# Mutating a helical minibinder against glutamyl-tRNA amidotransferase

Target, glutamyl-tRNA amidotransferase from the Patescibacteria group (possibly a single domain): MWRNKIKVDADEALKLGDSEKVGVLRYLISIIDKKALTLPPDLMTEKDELGVLQKELKNKQEAREMFEKGNRVDLVAQQDYEIELLQQYLPKAMEETELEKIVDEVMLGETVFGNIMREVGKIVVGRADGGQVAQMVKAKLS

Starting binder, 64 residues: SRRRRDRERERAREEAREYYREATSFLLEAKEAERKGDDPGFVEYLKKEALDFLRRYDAAKARA

Co-folded model of the target and the binder:
Amino acid sequence: MWRNKIKVDADEALKLGDSEKVGVLRYLISIIDKKALTLPPDLMTEKDELGVLQKELKNKQEAREMFEKGNRVDLVAQQDYEIELLQQYLPKAMEETELEKIVDEVMLGETVFGNIMREVGKIVVGRADGGQVAQMVKAKLS
Amino acid sequence: SRRRRDRERERAREEAREYYREATSFLLEAKEAERKGDDPGFVEYLKKEALDFLRRYDAAKARA
Repeated sequence: MWRNKIKVDADEALKLGDSEKVGVLRYLISIIDKKALTLPPDLMTEKDELGVLQKELKNKQEAREMFEKGNRVDLVAQQDYEIELLQQYLPKAMEETELEKIVDEVMLGETVFGNIMREVGKIVVGRADGGQVAQMVKAKLS
Repeated sequence: SRRRRDRERERAREEAREYYREATSFLLEAKEAERKGDDPGFVEYLKKEALDFLRRYDAAKARA
């Protein structure tokens, strides 16, 4: 479970006196635990944890954009720090050429947008943005 | 004393982190409310809350 890894890293950061890192990692644990409280006991899965962290990444990227537009260089730097730390617990982002290869392979056997999206989603599993995939598929269908 | 000043600075850093998270939360809520077409007065309220927390963040960072 990703929560356990984050907890170990937070404890290690505490021993090193890295209070900023501790603050971020404990916050990540808190949002995971909040999600777990919405589920029956012991039903939280790694997929649930990944979903929480991916939503938080999207939220931080959105906030970064807002701070950038507001010329808040200090807050952009803070978000960049937190994004980099969070990404250590997420699957690596898929290169566009790798994604295109997967989409092309799926489209050899599927022609309906919804079916293509479903099949590609099973393969990429959190490594590609759904909007990016949709845009690529739509372009290939036209 | 130096020990007291160190404790005050650490508390200020903790406050800044808290204010930063509140500000971010309100900004994201404002963006979602705006996307959904919610009442403009409500969207403005959320933005004002975010700005208030950003001012508190700035004050806390100055003490850190």

The site was mostly helical, with target Met66, Phe67 and Leu75 offering a hydrophobic patch amid charged residues, including Glu62, Arg72 and Glu82. Binder helix 1 made most of the contacts, and helix 2 the rest. Structures and binding outcomes alike were computed, and none was measured. All mutations were in the binder, each variant being built on the best so far, the working design.

## Lys31Met + Asp58Asn

Lys31, on helix 1, lay against target Glu62 and Met66. Asp58, on helix 2, formed a salt bridge with target Arg72, close to the like-charged Asp74. Against the working design, the pair was predicted to give a far poorer binder. No reliable binding pose emerged, perhaps because both mutations removed a charge that complemented the target.

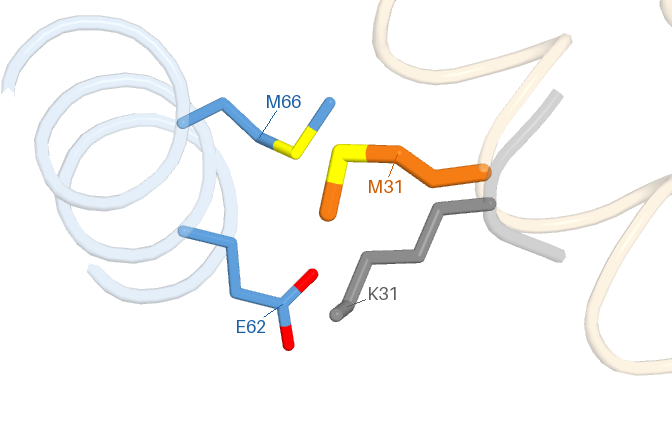
Lys31Met beside target Glu62 and Met66, with the old side chain gray, the new one orange and target residues blue. Throughout, dashed lines are the polar contacts of just the one model drawn; the text goes by what most predictions agree on, which may be fewer bonds.

## Arg21Lys + Leu27Phe + Asp58Ala

On helix 1, Arg21 touched target Tyr27 and paired with Glu82 near Lys60, while Leu27 covered target Met66 and Phe67. Asp58 paired with target Arg72. The set amounted to a large downgrade in predicted binding. The binder could not be placed with confidence, leaving the cause unresolved.

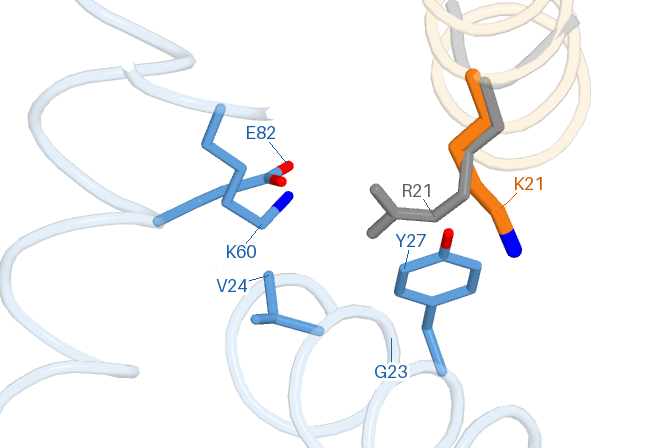
Arg21Lys, overlaid on the earlier pose, near target Tyr27, Lys60 and Glu82.

## Arg21Lys + Asp58Phe

Arg21 and Asp58 had bridged to target Glu82 and Arg72, respectively. The computed verdict was strongly detrimental, with no dependable pose. Lysine kept the positive charge with less reach, and phenylalanine could not form a salt bridge, so either might have contributed.

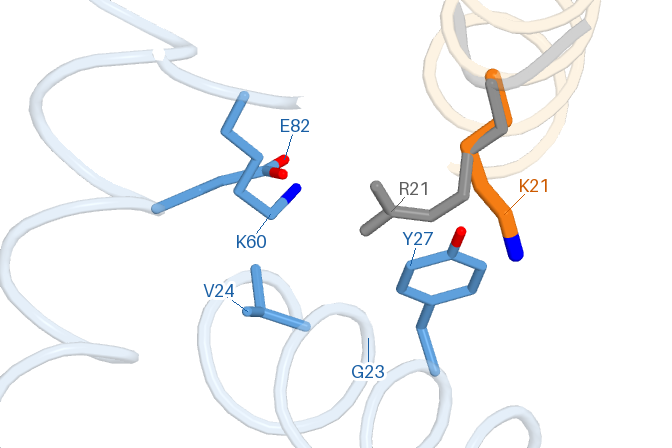
Arg21Lys, superimposed on the earlier pose, with target Tyr27, Lys60 and Glu82.

## Arg17Gln + Glu22Met + Leu27Tyr

Along helix 1, Arg17 paired with target Glu20, Glu22 had no lasting target contact, and Leu27 rested on target Met66 and Phe67. After these mutations, the binder was predicted to hold the target more loosely than the working design did. Neither Gln17 nor Met22 engaged steadily, and Tyr27 met target Glu62 and Met66. Neighbouring contacts shifted too, with binder Tyr20 reaching target Phe67. The larger, more polar tyrosine at 27 may have fitted the hydrophobic patch less well.

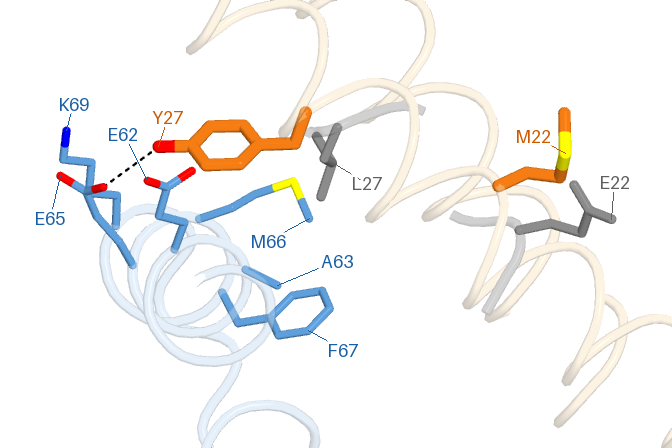
Leu27Tyr and Glu22Met, with target Glu62, Met66 and Phe67.

## Leu27Met + Asp58Pro

Leu27 sat on target Met66 and Phe67, and Asp58 held target Arg72. This variant was predicted to bind far worse than the working design. Its placement was uncertain; proline removed the charge and may also have distorted helix 2.

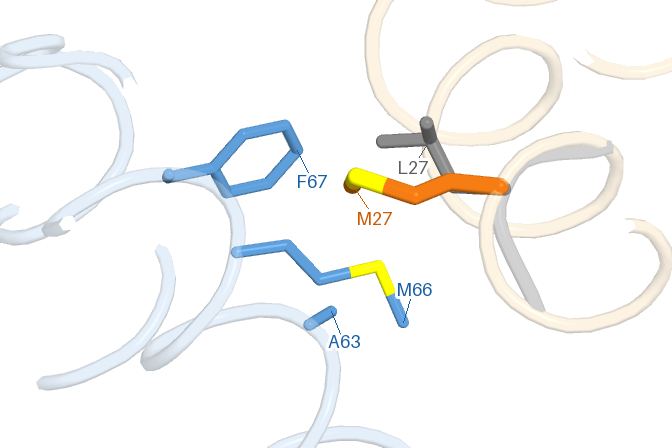
Leu27Met, laid onto the earlier pose, by target Ala63, Met66 and Phe67.

## Arg21Ile + Leu28Arg + Leu54Tyr

Arg21 contacted target Tyr27 and Glu82, Leu28 on helix 1 lay against target Asn59 and Glu62, and Leu54 on helix 2 grazed target Phe67 and Leu75. The modelled effect was a steep downgrade. No trustworthy pose remained to explain it, though lost charge pairing and added bulk were plausible causes.

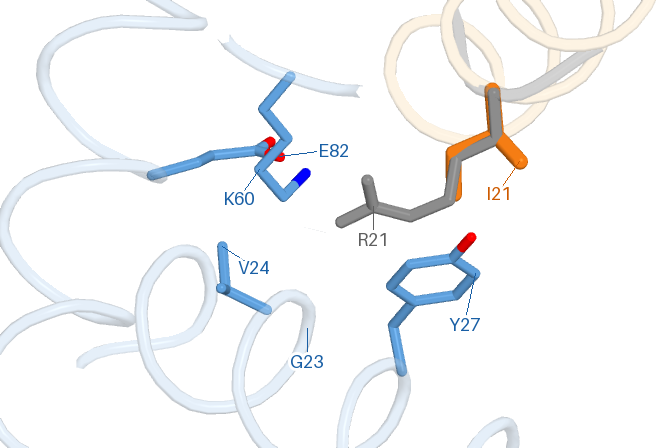
Arg21Ile, overlaid on the earlier pose, near target Tyr27, Lys60 and Glu82.

## Arg17Gln + Arg21Tyr + Thr24Ile

Arg17 bridged to target Glu20, and Arg21 to target Glu82 beside Tyr27 and Lys60. Thr24, also on helix 1, only brushed target Ala63, Phe67 and Gln79. The computed verdict was beneficial, and this variant became the working design.

Gln17 gave up the salt bridge but hydrogen-bonded to the backbone of target Gly23. Tyr21 lay against target Tyr27 and hydrogen-bonded to Glu82, without placing a positive charge beside Lys60. Ile24 settled onto target Ala63 and Phe67, and binder Tyr20 gained a hydrogen bond to target Glu82. Less repulsion and fuller hydrophobic packing probably helped, but no mutation could be credited alone.

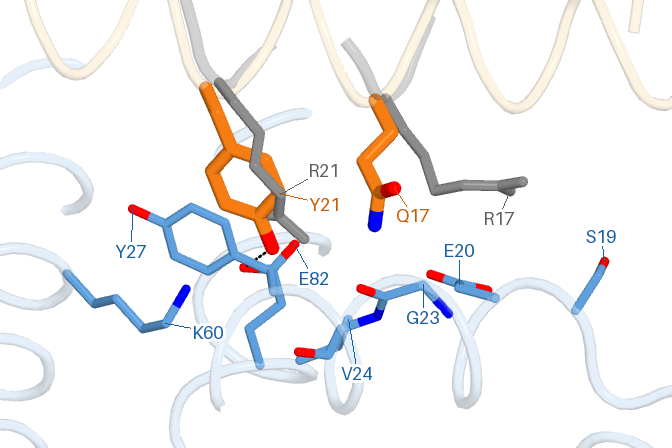
Arg21Tyr and Arg17Gln, with target Glu20, Gly23, Tyr27, Lys60 and Glu82.

## Lys31Asp + Asp58Asn

Lys31 now only skimmed target Glu62 and Glu65, while Asp58 still paired with target Arg72. After both mutations, the predicted hold was far looser. Asp31 touched target Met66 but put a negative charge near Glu62, and Asn58 scarcely reached target Arg72. Repulsion and the lost salt bridge were the likely costs.

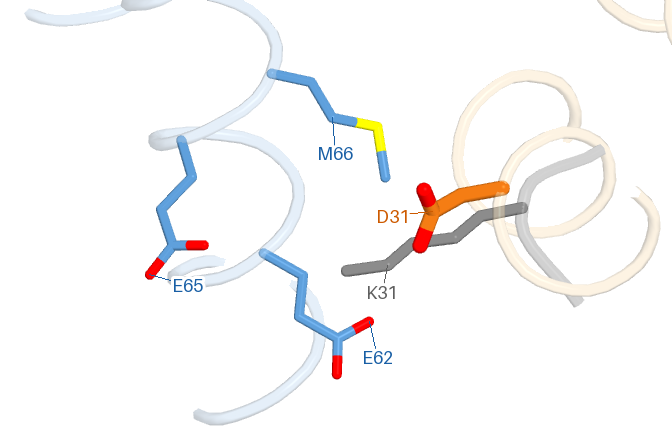
Lys31Asp beside target Glu62, Glu65 and Met66.

## Tyr20Leu + Lys31Arg

Tyr20, on helix 1, lay against target Leu75, Gln78 and Glu82, hydrogen-bonding to Gln79 and Glu82. Lys31 made only glancing contact with target Glu62 and Glu65. Against the working design, the pair was predicted to give a better binder, and both mutations were carried forward.

Leu20 nestled against target Phe67 and Leu75. Arg31 formed salt bridges with target Glu62 and Glu65 and lay along Met66, despite nearby Lys69. Leucine plausibly suited the hydrophobic patch, while arginine's broad charged tip could span the glutamates. Their contributions were not separated.

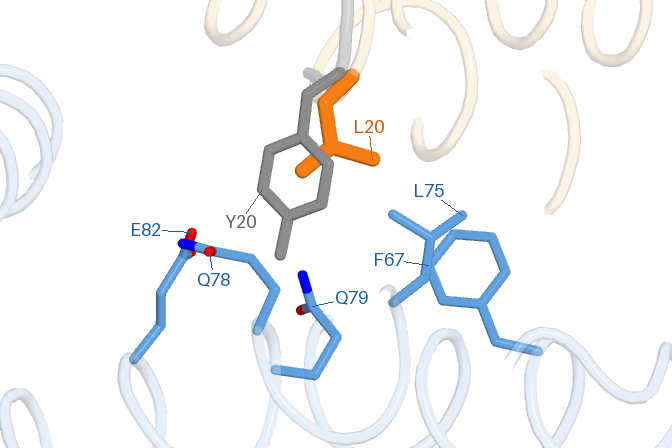
Tyr20Leu among target Phe67, Leu75, Gln78, Gln79 and Glu82.

## Gln17His + Leu27Glu + Leu28Tyr

Gln17 bonded to the backbone of target Gly23, Leu27 covered target Met66 and Phe67, and Leu28 touched target Asn59, Glu62 and Met66. The set was a large predicted downgrade. His17 lost the hydrogen bond, Glu27 lost target Phe67, and both Tyr28 and binder Arg31 lost target Met66. A carboxylate on the hydrophobic patch was probably part of the penalty.

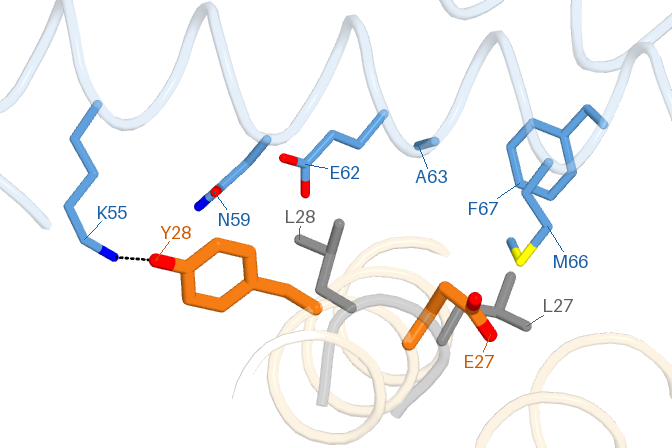
Leu28Tyr and Leu27Glu, with target Asn59, Glu62, Met66 and Phe67.

## Arg31Val + Asp58Gln

Arg31 paired with target Glu62 and Glu65, and Asp58 with target Arg72. The prediction came back strongly detrimental. No convincing pose was found, consistent with losing salt bridges from both helices.

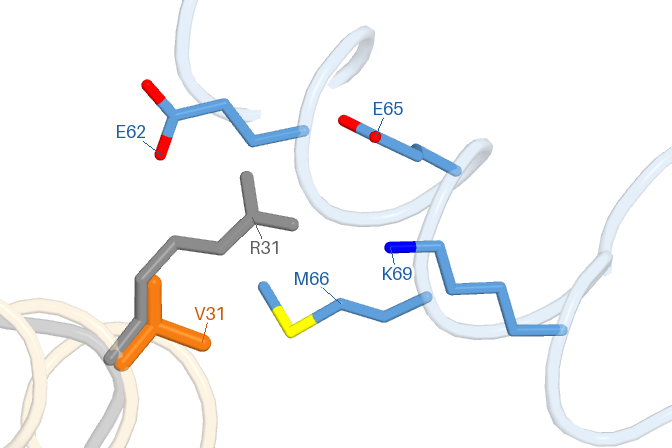
Arg31Val, laid onto the earlier pose, near target Glu62, Glu65, Met66 and Lys69.

## Tyr21Val + Leu54Gly + Asp58Leu

Tyr21 engaged target Tyr27 and Glu82, Leu54 now rested on target Phe67, and Asp58 held target Arg72. After these mutations, the binder was expected to grip far more loosely. It had no reliable placement. Besides removing packing surface, glycine may have destabilized helix 2.

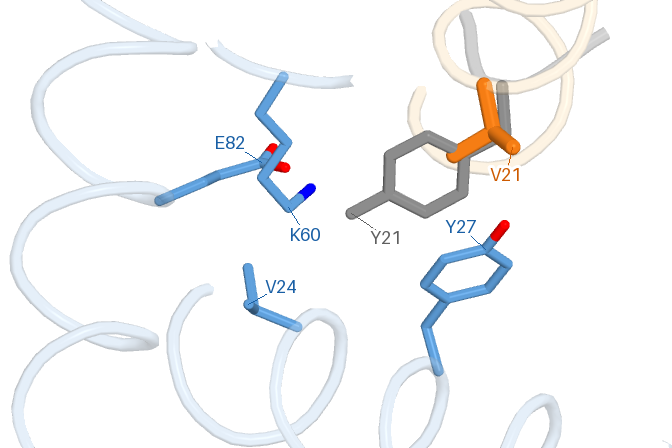
Tyr21Val, superimposed on the earlier pose, by target Tyr27 and Glu82.

## Tyr21Val + Leu54Tyr

Tyr21 touched target Tyr27 and bonded to Glu82, while Leu54 met target Phe67. Relative to the working design, this was predicted to be a much poorer binder. Val21 kept target Tyr27 but lost Glu82. Tyr54 reached target Phe67 and Leu75, yet binder Leu20 and Leu27 both came off that phenylalanine, suggesting that the larger ring disturbed their packing.

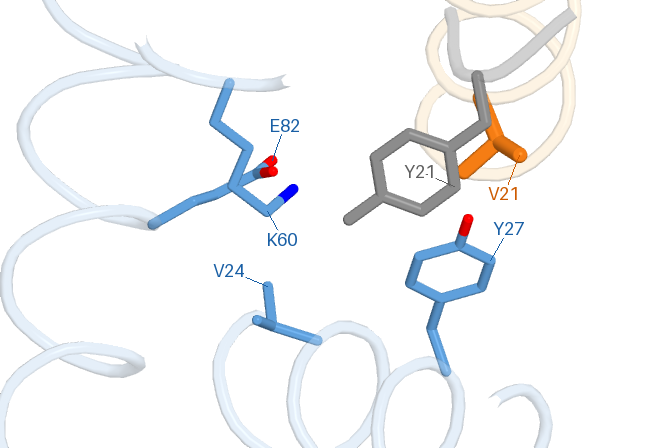
Tyr21Val with target Val24, Tyr27, Lys60 and Glu82.

## Tyr21Phe + Leu27Lys + Tyr57Phe

Tyr21 bonded to target Glu82, Leu27 covered target Met66 and Phe67, and Tyr57 on helix 2 touched target Leu75. Modelled binding took a large downgrade. Lys27 and Phe57 kept those partners, but Phe21 touched only target Tyr27, and binder Gln17 lost its hydrogen bond. The missing hydroxyl at 21 and a charge on the hydrophobic patch were likely contributors.

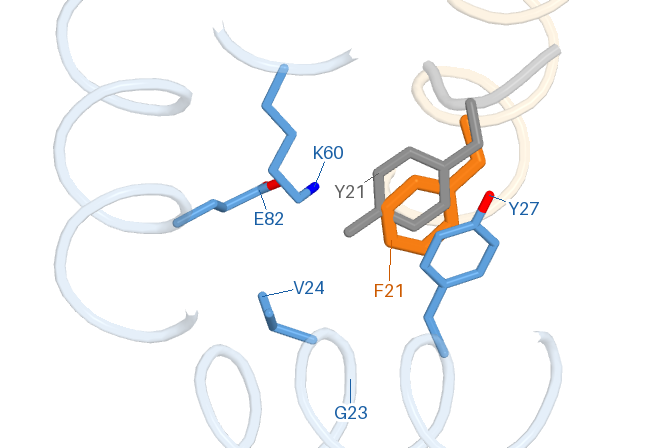
Tyr21Phe near target Gly23, Tyr27 and Glu82.

## Arg13Pro + Leu20Ala + Ile24Tyr

On helix 1, Arg13 hydrogen-bonded to target Ser19, Leu20 met target Phe67 and Leu75, and Ile24 met target Ala63 and Phe67. The computed verdict was heavily detrimental, with no credible pose. Proline could have kinked the helix, alanine left a gap, or tyrosine crowded the interface.

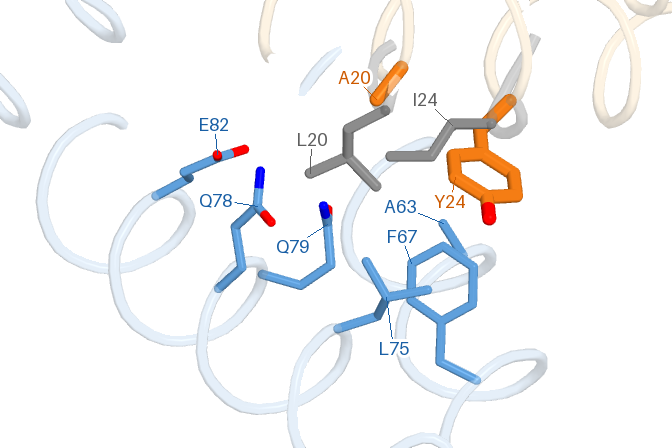
Ile24Tyr and Leu20Ala, overlaid on the earlier pose, with target Ala63, Phe67 and Leu75.

## Tyr21Phe + Leu27Phe

Tyr21 contacted target Tyr27 and Glu82, and Leu27 contacted target Met66 and Phe67. After both mutations, the binder was predicted to hold on far more loosely than the working design. Phe27 kept its partners, but Phe21 lost target Glu82. Binder Gln17 also lost its hydrogen bond, and binder Arg31 its bridge to target Glu62. The absent hydroxyl, the bulk at 27, or both may have shifted helix 1.

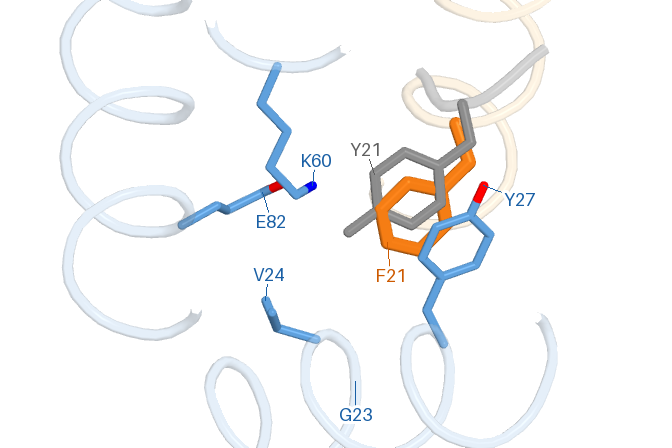
Tyr21Phe beside target Gly23, Tyr27 and Glu82.

## The final design and what the target wants

The best design carried Arg17Gln + Tyr20Leu + Arg21Tyr + Thr24Ile + Lys31Arg. It was predicted to bind far better than the start, with a confidently modelled interface.

Final binder: SRRRRDRERERAREEAQEYLYEAISFLLEAREAERKGDDPGFVEYLKKEALDFLRRYDAAKARA

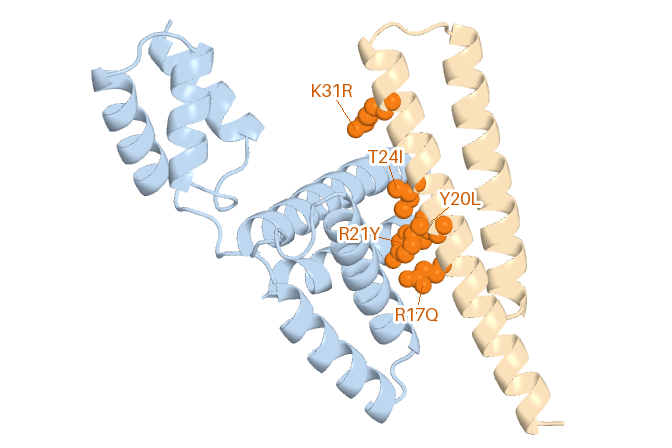
The final complex, with the target pale blue, the binder pale orange and side chains changed from the start as orange spheres.

The predictions favored medium-sized aliphatic side chains over target Ala63, Met66, Phe67 and Leu75: binder Leu20, Ile24, Leu27, Leu28 and Leu54, with Tyr57 alongside. Around that core they favored matched polar partners: arginine at 31 for target Glu62 and Glu65, aspartate at 58 for target Arg72, tyrosine at 21 for target Tyr27 and Glu82, and glutamine at 17 for the backbone of target Gly23. Binder Arg13 added a hydrogen bond to target Ser19.

They disfavored every variant that replaced binder Asp58, Leu27 or, once installed, Tyr21. Charges on the hydrophobic patch, rings at 24, 27, 28 or 54, an acid at 31, and proline or glycine within the helices also accompanied weaker predicted binding. Because mutations always came in groups, each of these preferences remained an inference.